Point mutations in a nanobody against Entamoeba profilin

The target is profilin from Entamoeba: MTWQEYVDVELIGSGYCKSAVIIGMDGTENAVSLHCHLEKNEIANLISLFGDSKKRQTGMKIKLKGTGCIIQYGGDRTITAMSEKEDEGFVIVKTKQVIIVATYGDYMKEEQCLLVVEKLADYLIQKGF

The starting nanobody, numbered sequentially along the chain, is: QWQLVESGGGLVQAGGSLRLSCTASGFTFSDATMGWYRQTAGNEREWVAFINPLGNTNYADSVEGRFTISRDNAKNTVYLQMNSLKPEDTAVYYCAAYLIEEDSPLLTHYWGQGTPVTVSS

Folding the sequences together gives this model.
Amino acid sequence: MTWQEYVDVELIGSGYCKSAVIIGMDGTENAVSLHCHLEKNEIANLISLFGDSKKRQTGMKIKLKGTGCIIQYGGDRTITAMSEKEDEGFVIVKTKQVIIVATYGDYMKEEQCLLVVEKLADYLIQKGF
Amino acid sequence: QWQLVESGGGLVQAGGSLRLSCTASGFTFSDATMGWYRQTAGNEREWVAFINPLGNTNYADSVEGRFTISRDNAKNTVYLQMNSLKPEDTAVYYCAAYLIEEDSPLLTHYWGQGTPVTVSS
């Protein structure tokens, strides 16, 4: 399965992720759906957040997809955030080699989006990623 | 044993309409996200539309506003209403089903055999 197939089939195909991107720890977008492109500075900031727990505390601001967002949970491998307009939520999960970013909104629930992304992360870790 | 049976494909003139159907068995249809993919010759499959168990829909940009996905849980059937068809919509259309299962590392997914759609100018 290619990186783009992980996005299109496992994330988007679940029905609980509106858009998604998988980012390498070198800052490249390994795969992206429509409407989930991140700017280089946003990617660099995401990588740095996982390296420093003080930067990912609840209430801190980050920029995603050109939009200001508020961190709602900042764990060791998992960050959740909500756009300031509260119209799009973000689930961000780190493995050893990649960061998976997925969005949800409207009638999609955070719980199901998080479950889908966490399951993919566990699978990638098992595969050595 | 699970099964996905697609129907409704065929030949249609540009600007016309087709309705694809996919009837499912062998899994809990109401718990599945149902969707459609398409594949043109020499290209990878691309997703077209999905509808989750809650009825939320998502569409590829190339079809949004022209295609409508719907489901009938009583008939275990998902539909794709394709309007304002263009020659670029010519492809084999595949029904797909995805289930979240706690004991599986990835989504459990099922694929149909595909139904060809040809849109002539």

All structures and mutation effects here come from computation, not from experiment.

The first mutant is L107W, in CDR3. The leucine rests against profilin's E10 and S14, and its backbone hydrogen-bonds to E10. Predicted affinity is lower with tryptophan. The mutant has no reliably modelled binding mode, but the indole is probably too bulky for the space the leucine fills.

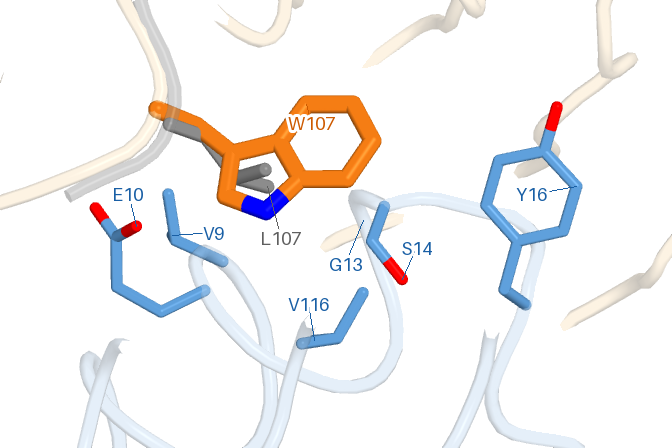
L107W near target E10, S14 and V116, with the old side chain gray, the new one orange and target residues blue. Here and below, any dashes link polar atoms that lie close in one sampled model; the text goes by what most predictions agree on, which may be fewer bonds.

T33H changes a CDR1 threonine that touches target S14 and G15 and hydrogen-bonds to the S14 backbone. This is predicted to be strongly deleterious. The histidine cannot be placed with confidence, though a ring so near the target's main chain would plausibly crowd it and break the hydrogen bond.

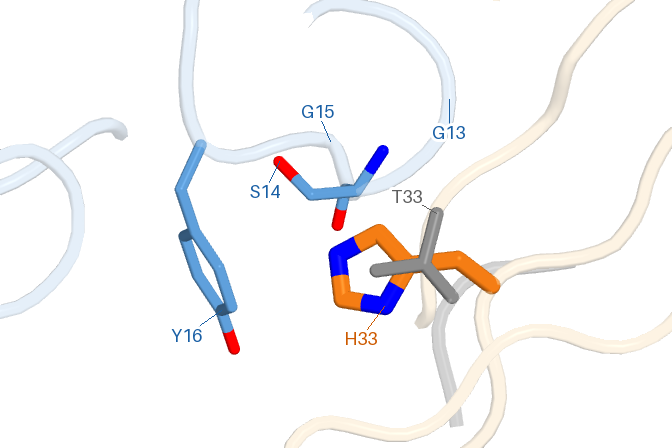
T33H beside target G13, S14, G15 and Y16.

In CDR2, P53M replaces a proline that only grazes profilin's Y16. The mutant scores below the starting design. Its pose is uncertain, and so faint a contact does not explain the drop. Proline's restricted backbone may help shape the loop.

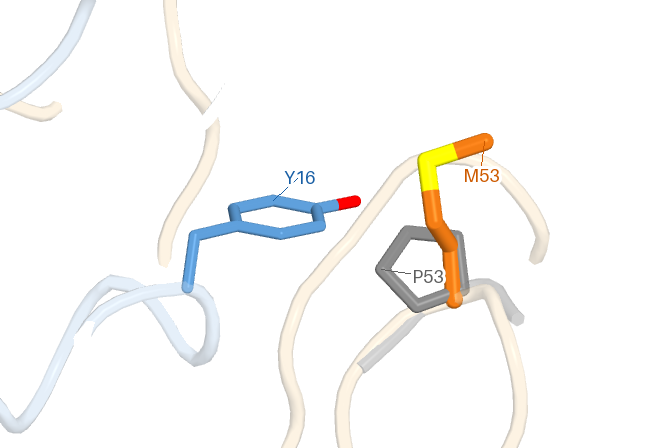
P53M next to target Y16.

N52S shortens the neighboring asparagine, which lies against target G15 and hydrogen-bonds to its backbone. The change is computed to be unfavorable. There is no trustworthy complex to inspect, but serine may be too short to make the same bond.

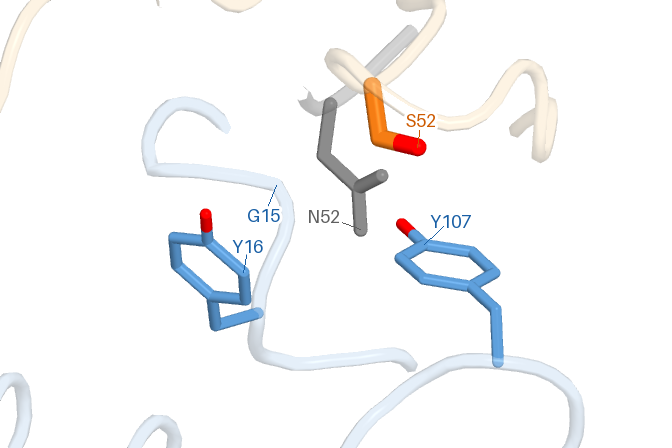
N52S with target G15, Y16 and Y107.

P53L puts a branched side chain in place of the proline that brushes target Y16. It is predicted to impair binding, and the pose is again unresolved. Two different hydrophobic replacements fare alike, which suggests that loop geometry matters more here than extra nonpolar surface.

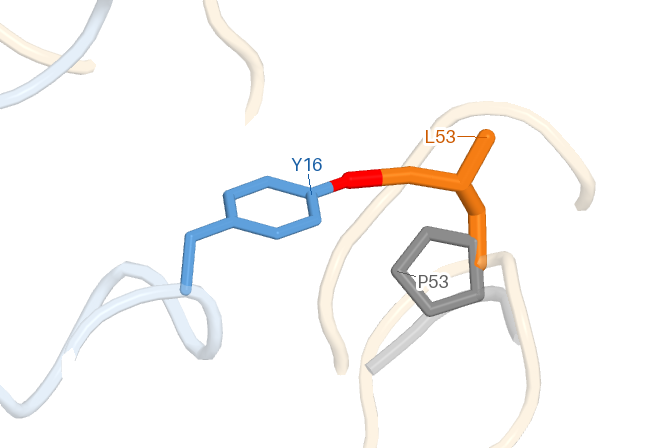
P53L next to target Y16.

Y98I, in CDR3, replaces a tyrosine that contacts V9 and G13 on profilin's N-terminal helix. Predicted affinity is higher, and this mutant becomes the current lead. The isoleucine only skims target G13 and S14, so added contact is not the explanation. More likely, removing the ring lets the surrounding surfaces settle together.

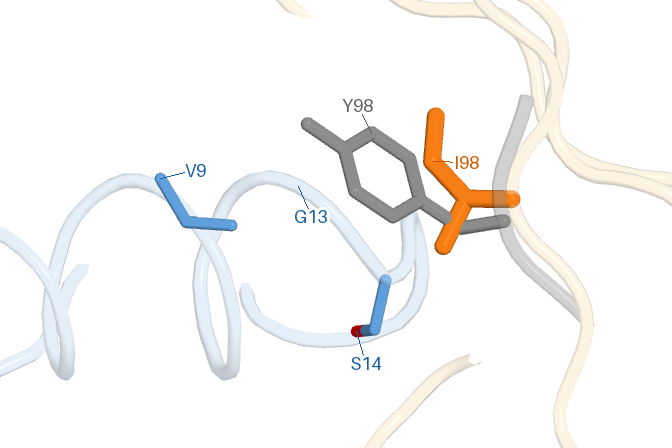
Y98I facing target V9, G13 and S14.

On that background, L54E swaps a CDR2 leucine that hardly reaches target Y16 and Y107. The mutation is predicted to be beneficial and is carried forward. The glutamate sits against Y16 and hydrogen-bonds to it, while binder I98 now packs against target G13. A carboxylate is a good acceptor for a tyrosine hydroxyl, so it probably turns a loose contact into a specific one.

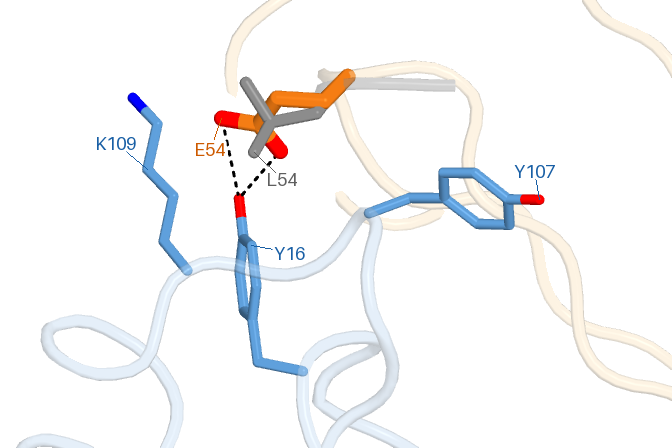
L54E among target Y16, Y107 and K109.

F50L trims the CDR2 residue covering target I12 and G13. It scores far above the current lead and joins Y98I + L54E. Leucine keeps both contacts, and the differences appear elsewhere. In the binder's framework, Y37 gains a hydrogen bond to the target's D8 backbone and packing against V9, and D61 reaches target H35. A close approach of like charges, binder E44 and target E5, disappears, as does the contact of binder P53 with target Y16. The smaller side chain seems to let the whole nanobody seat better on the helix.

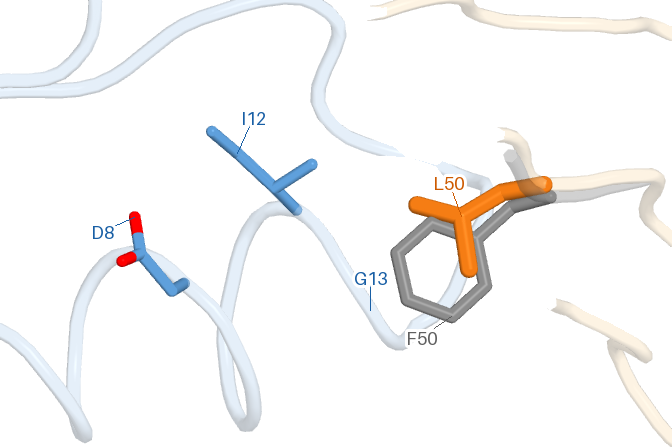
F50L over target D8, I12 and G13.

Next comes L107R. In the current lead, this leucine touches target E10, S14 and K119 and retains its backbone hydrogen bond to E10. Arginine is computed to be highly unfavorable. No dependable pose emerges, but a long, charged side chain probably fits poorly in this snug site, especially beside the target's lysine.

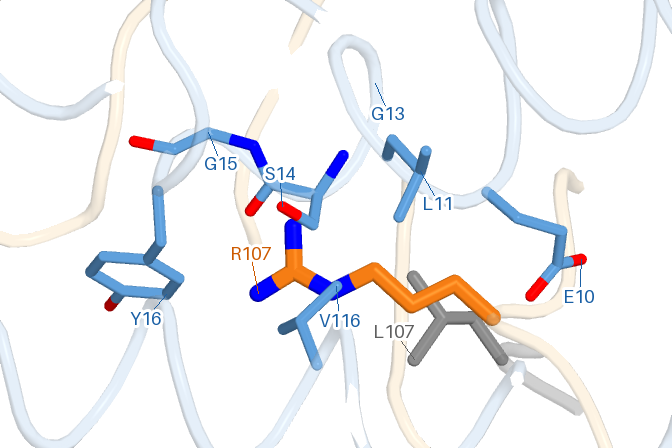
L107R laid onto the current lead's pose, near target E10, S14 and V116.

H109P replaces a CDR3 histidine that leans on target V9 and hydrogen-bonds to E10. Predicted affinity is much lower. Proline still touches V9, but the hydrogen bond is gone, and binder Y37, I100 and L107 lose contact with target V9, V116 and K119, respectively. Proline has no hydrogen-bond donor and may also bend the loop, which would explain the scattered losses.

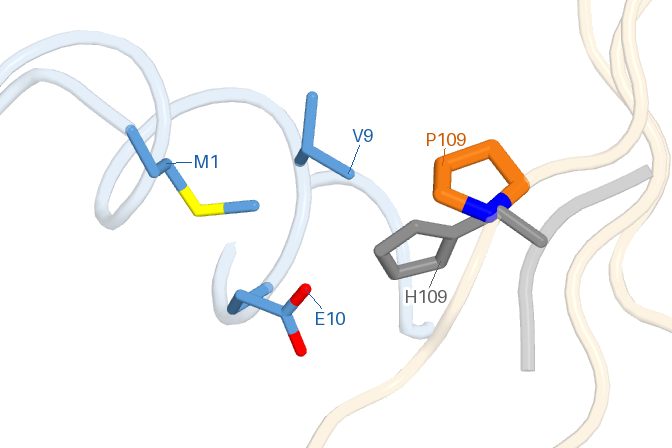
H109P with target M1, V9 and E10.

I100L moves the branch point of a CDR3 side chain that contacts target Y16, L115 and V116. It is predicted to be neutral, so the current lead keeps isoleucine. The leucine touches target L115 and K119. Binder E101 loses its backbone hydrogen bond to K119, while binder E54 gains a bond to target Q112, and these changes may roughly cancel.

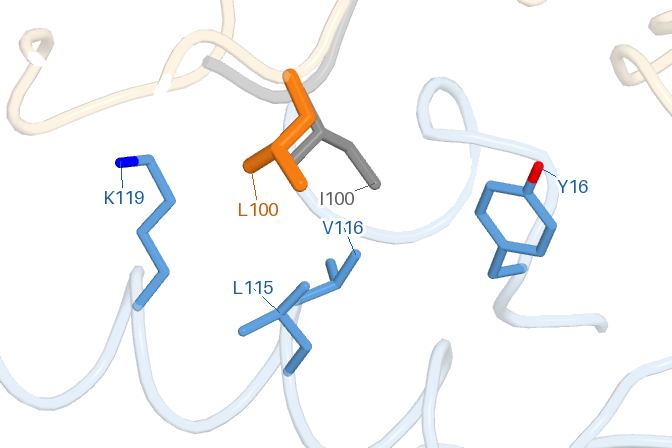
I100L among target Y16, L115, V116 and K119.

E54H exchanges the glutamate that touches and hydrogen-bonds to target Y16. This mutant scores below the current lead. Histidine stays against the tyrosine without bonding to it, and binder I100 slips off target V116. The missing hydrogen bond is the simplest likely cause.

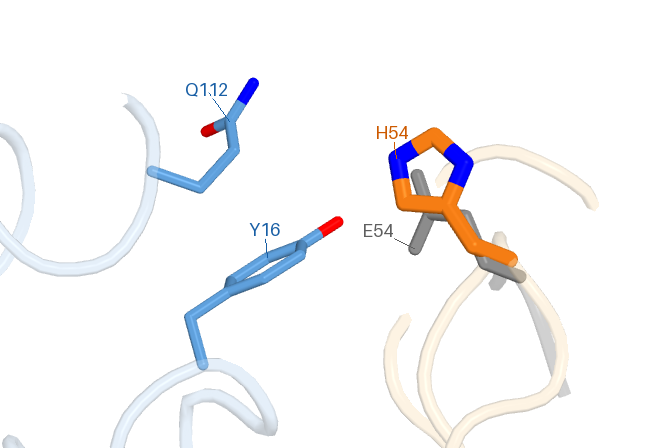
E54H beside target Y16 and Q112.

L107F puts a phenyl ring where leucine meets target E10, S14 and K119. It is predicted to impair binding severely. The ring contacts target S14, V116 and K119, but both the packing and the backbone hydrogen bond with E10 are lost. Binder I100 also loses target V116, although binder E54 gains a hydrogen bond to target Q112. Together with tryptophan and arginine, this suggests that the site has little room for anything larger than leucine.

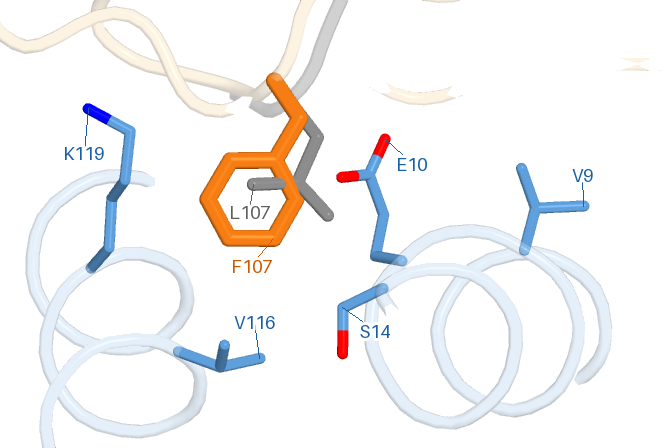
L107F near target E10, S14, V116 and K119.

With E54F, a nonpolar aromatic replaces the glutamate bonded to target Y16. The computed effect is unfavorable. Phenylalanine touches target Y16 and Q112, and binder P53 regains its Y16 contact, but the ring offers no hydrogen bond. Binder Y37 loses its hold on target D8 and V9, binder W47 leaves D8, and binder E44 again approaches target E5. The ring may tilt the framework out of position.

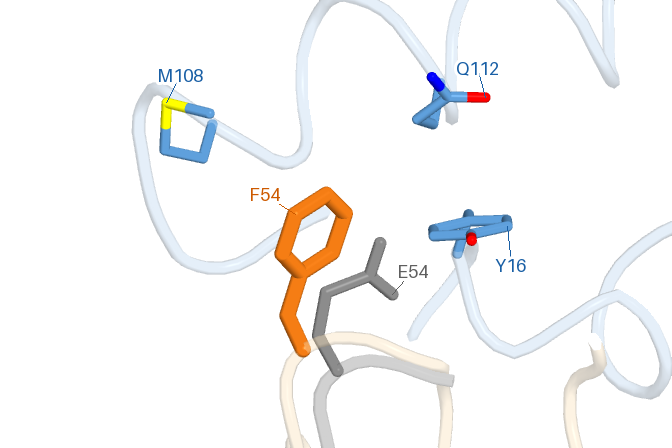
E54F with target Y16, M108 and Q112.

S104E alters a CDR3 serine whose backbone hydrogen-bonds to target K119. Predicted affinity is essentially unchanged, and the mutation is not kept. Glutamate makes the same backbone bond and forms no salt bridge with the lysine, so the side chain appears to matter little.

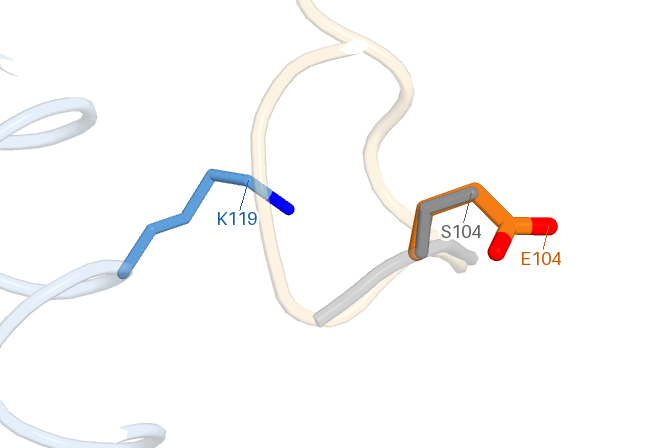
S104E next to target K119.

I98Y restores the starting tyrosine where isoleucine now rests on target G13. The reversion is predicted to be strongly deleterious. Tyrosine again reaches target V9 and G13, but binder Y37 and W111 both lose V9, and binder L107 loses target K119. As the earlier swap suggested, the ring seems to make its own contact at the expense of its neighbors.

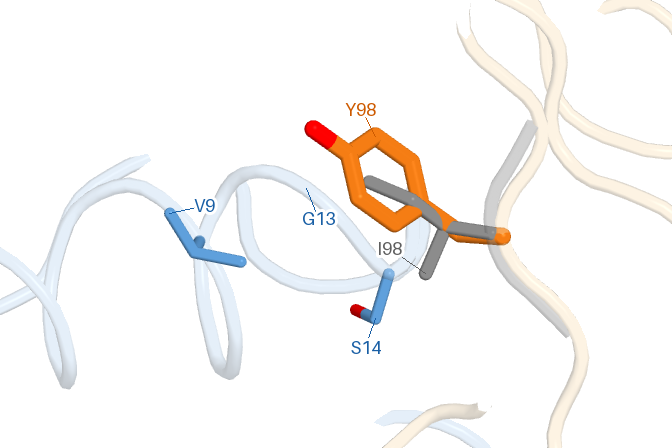
I98Y facing target V9, G13 and S14.

E54Y places a tyrosine where glutamate hydrogen-bonds to target Y16. Predicted affinity is lower. The new ring lies against target Y16 and K109 without that bond. Binder T57 gains a backbone hydrogen bond to target K18, but binder Y37 loses target D8 and V9, and binder L107 loses target K119. Leucine, histidine, phenylalanine and tyrosine all miss the Y16 bond, which probably explains the preference for glutamate.

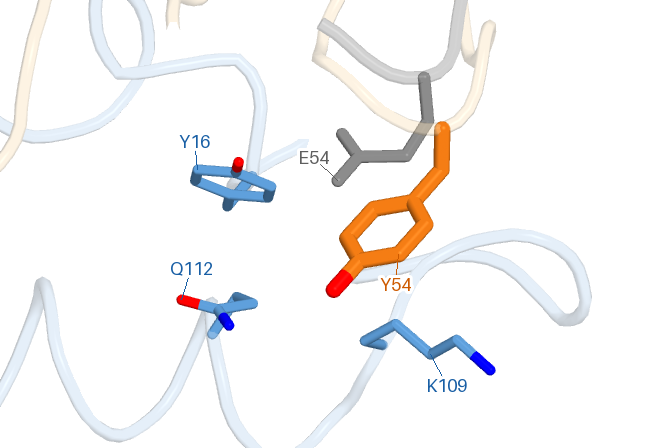
E54Y beside target Y16, K109 and Q112.

The best design overall is F50L + L54E + Y98I, with a confidently modelled interface and much higher predicted affinity than the start. Its sequence is: QWQLVESGGGLVQAGGSLRLSCTASGFTFSDATMGWYRQTAGNEREWVALINPEGNTNYADSVEGRFTISRDNAKNTVYLQMNSLKPEDTAVYYCAAILIEEDSPLLTHYWGQGTPVTVSS

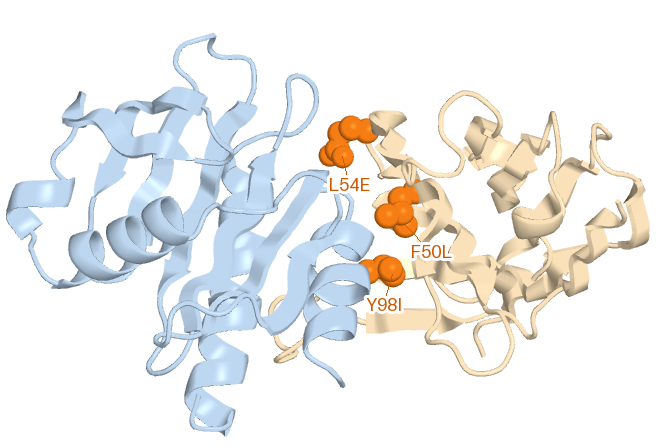
The final complex, with profilin pale blue, the nanobody pale orange and its L50, E54 and I98 side chains as orange spheres.

The predictions favor a binder that sits close against profilin's N-terminal helix and the loop after it. Target G13 has no side chain, yet the binder positions facing it, 50 and 98, do better with leucine and isoleucine than with the aromatics tried. That apparently leaves binder Y37, W47 and W111 free to cover target D8, V9 and I12. Along target S14, G15 and Y16, the preference is for well-matched hydrogen-bonding side chains on the binder: threonine at 33, asparagine at 52 and glutamate at 54, with proline kept at 53.

In CDR3, the predictions favor leucine at 107 and histidine at 109, both engaging target E10. Binder position 100 accepts isoleucine or leucine against profilin's C-terminal helix, and 104, which bonds through its backbone, accepts serine or glutamate. They disfavor larger residues at binder position 107, proline at 109, and rings at 33, 50, 54 or 98, where any contact gained may cost more elsewhere in the interface.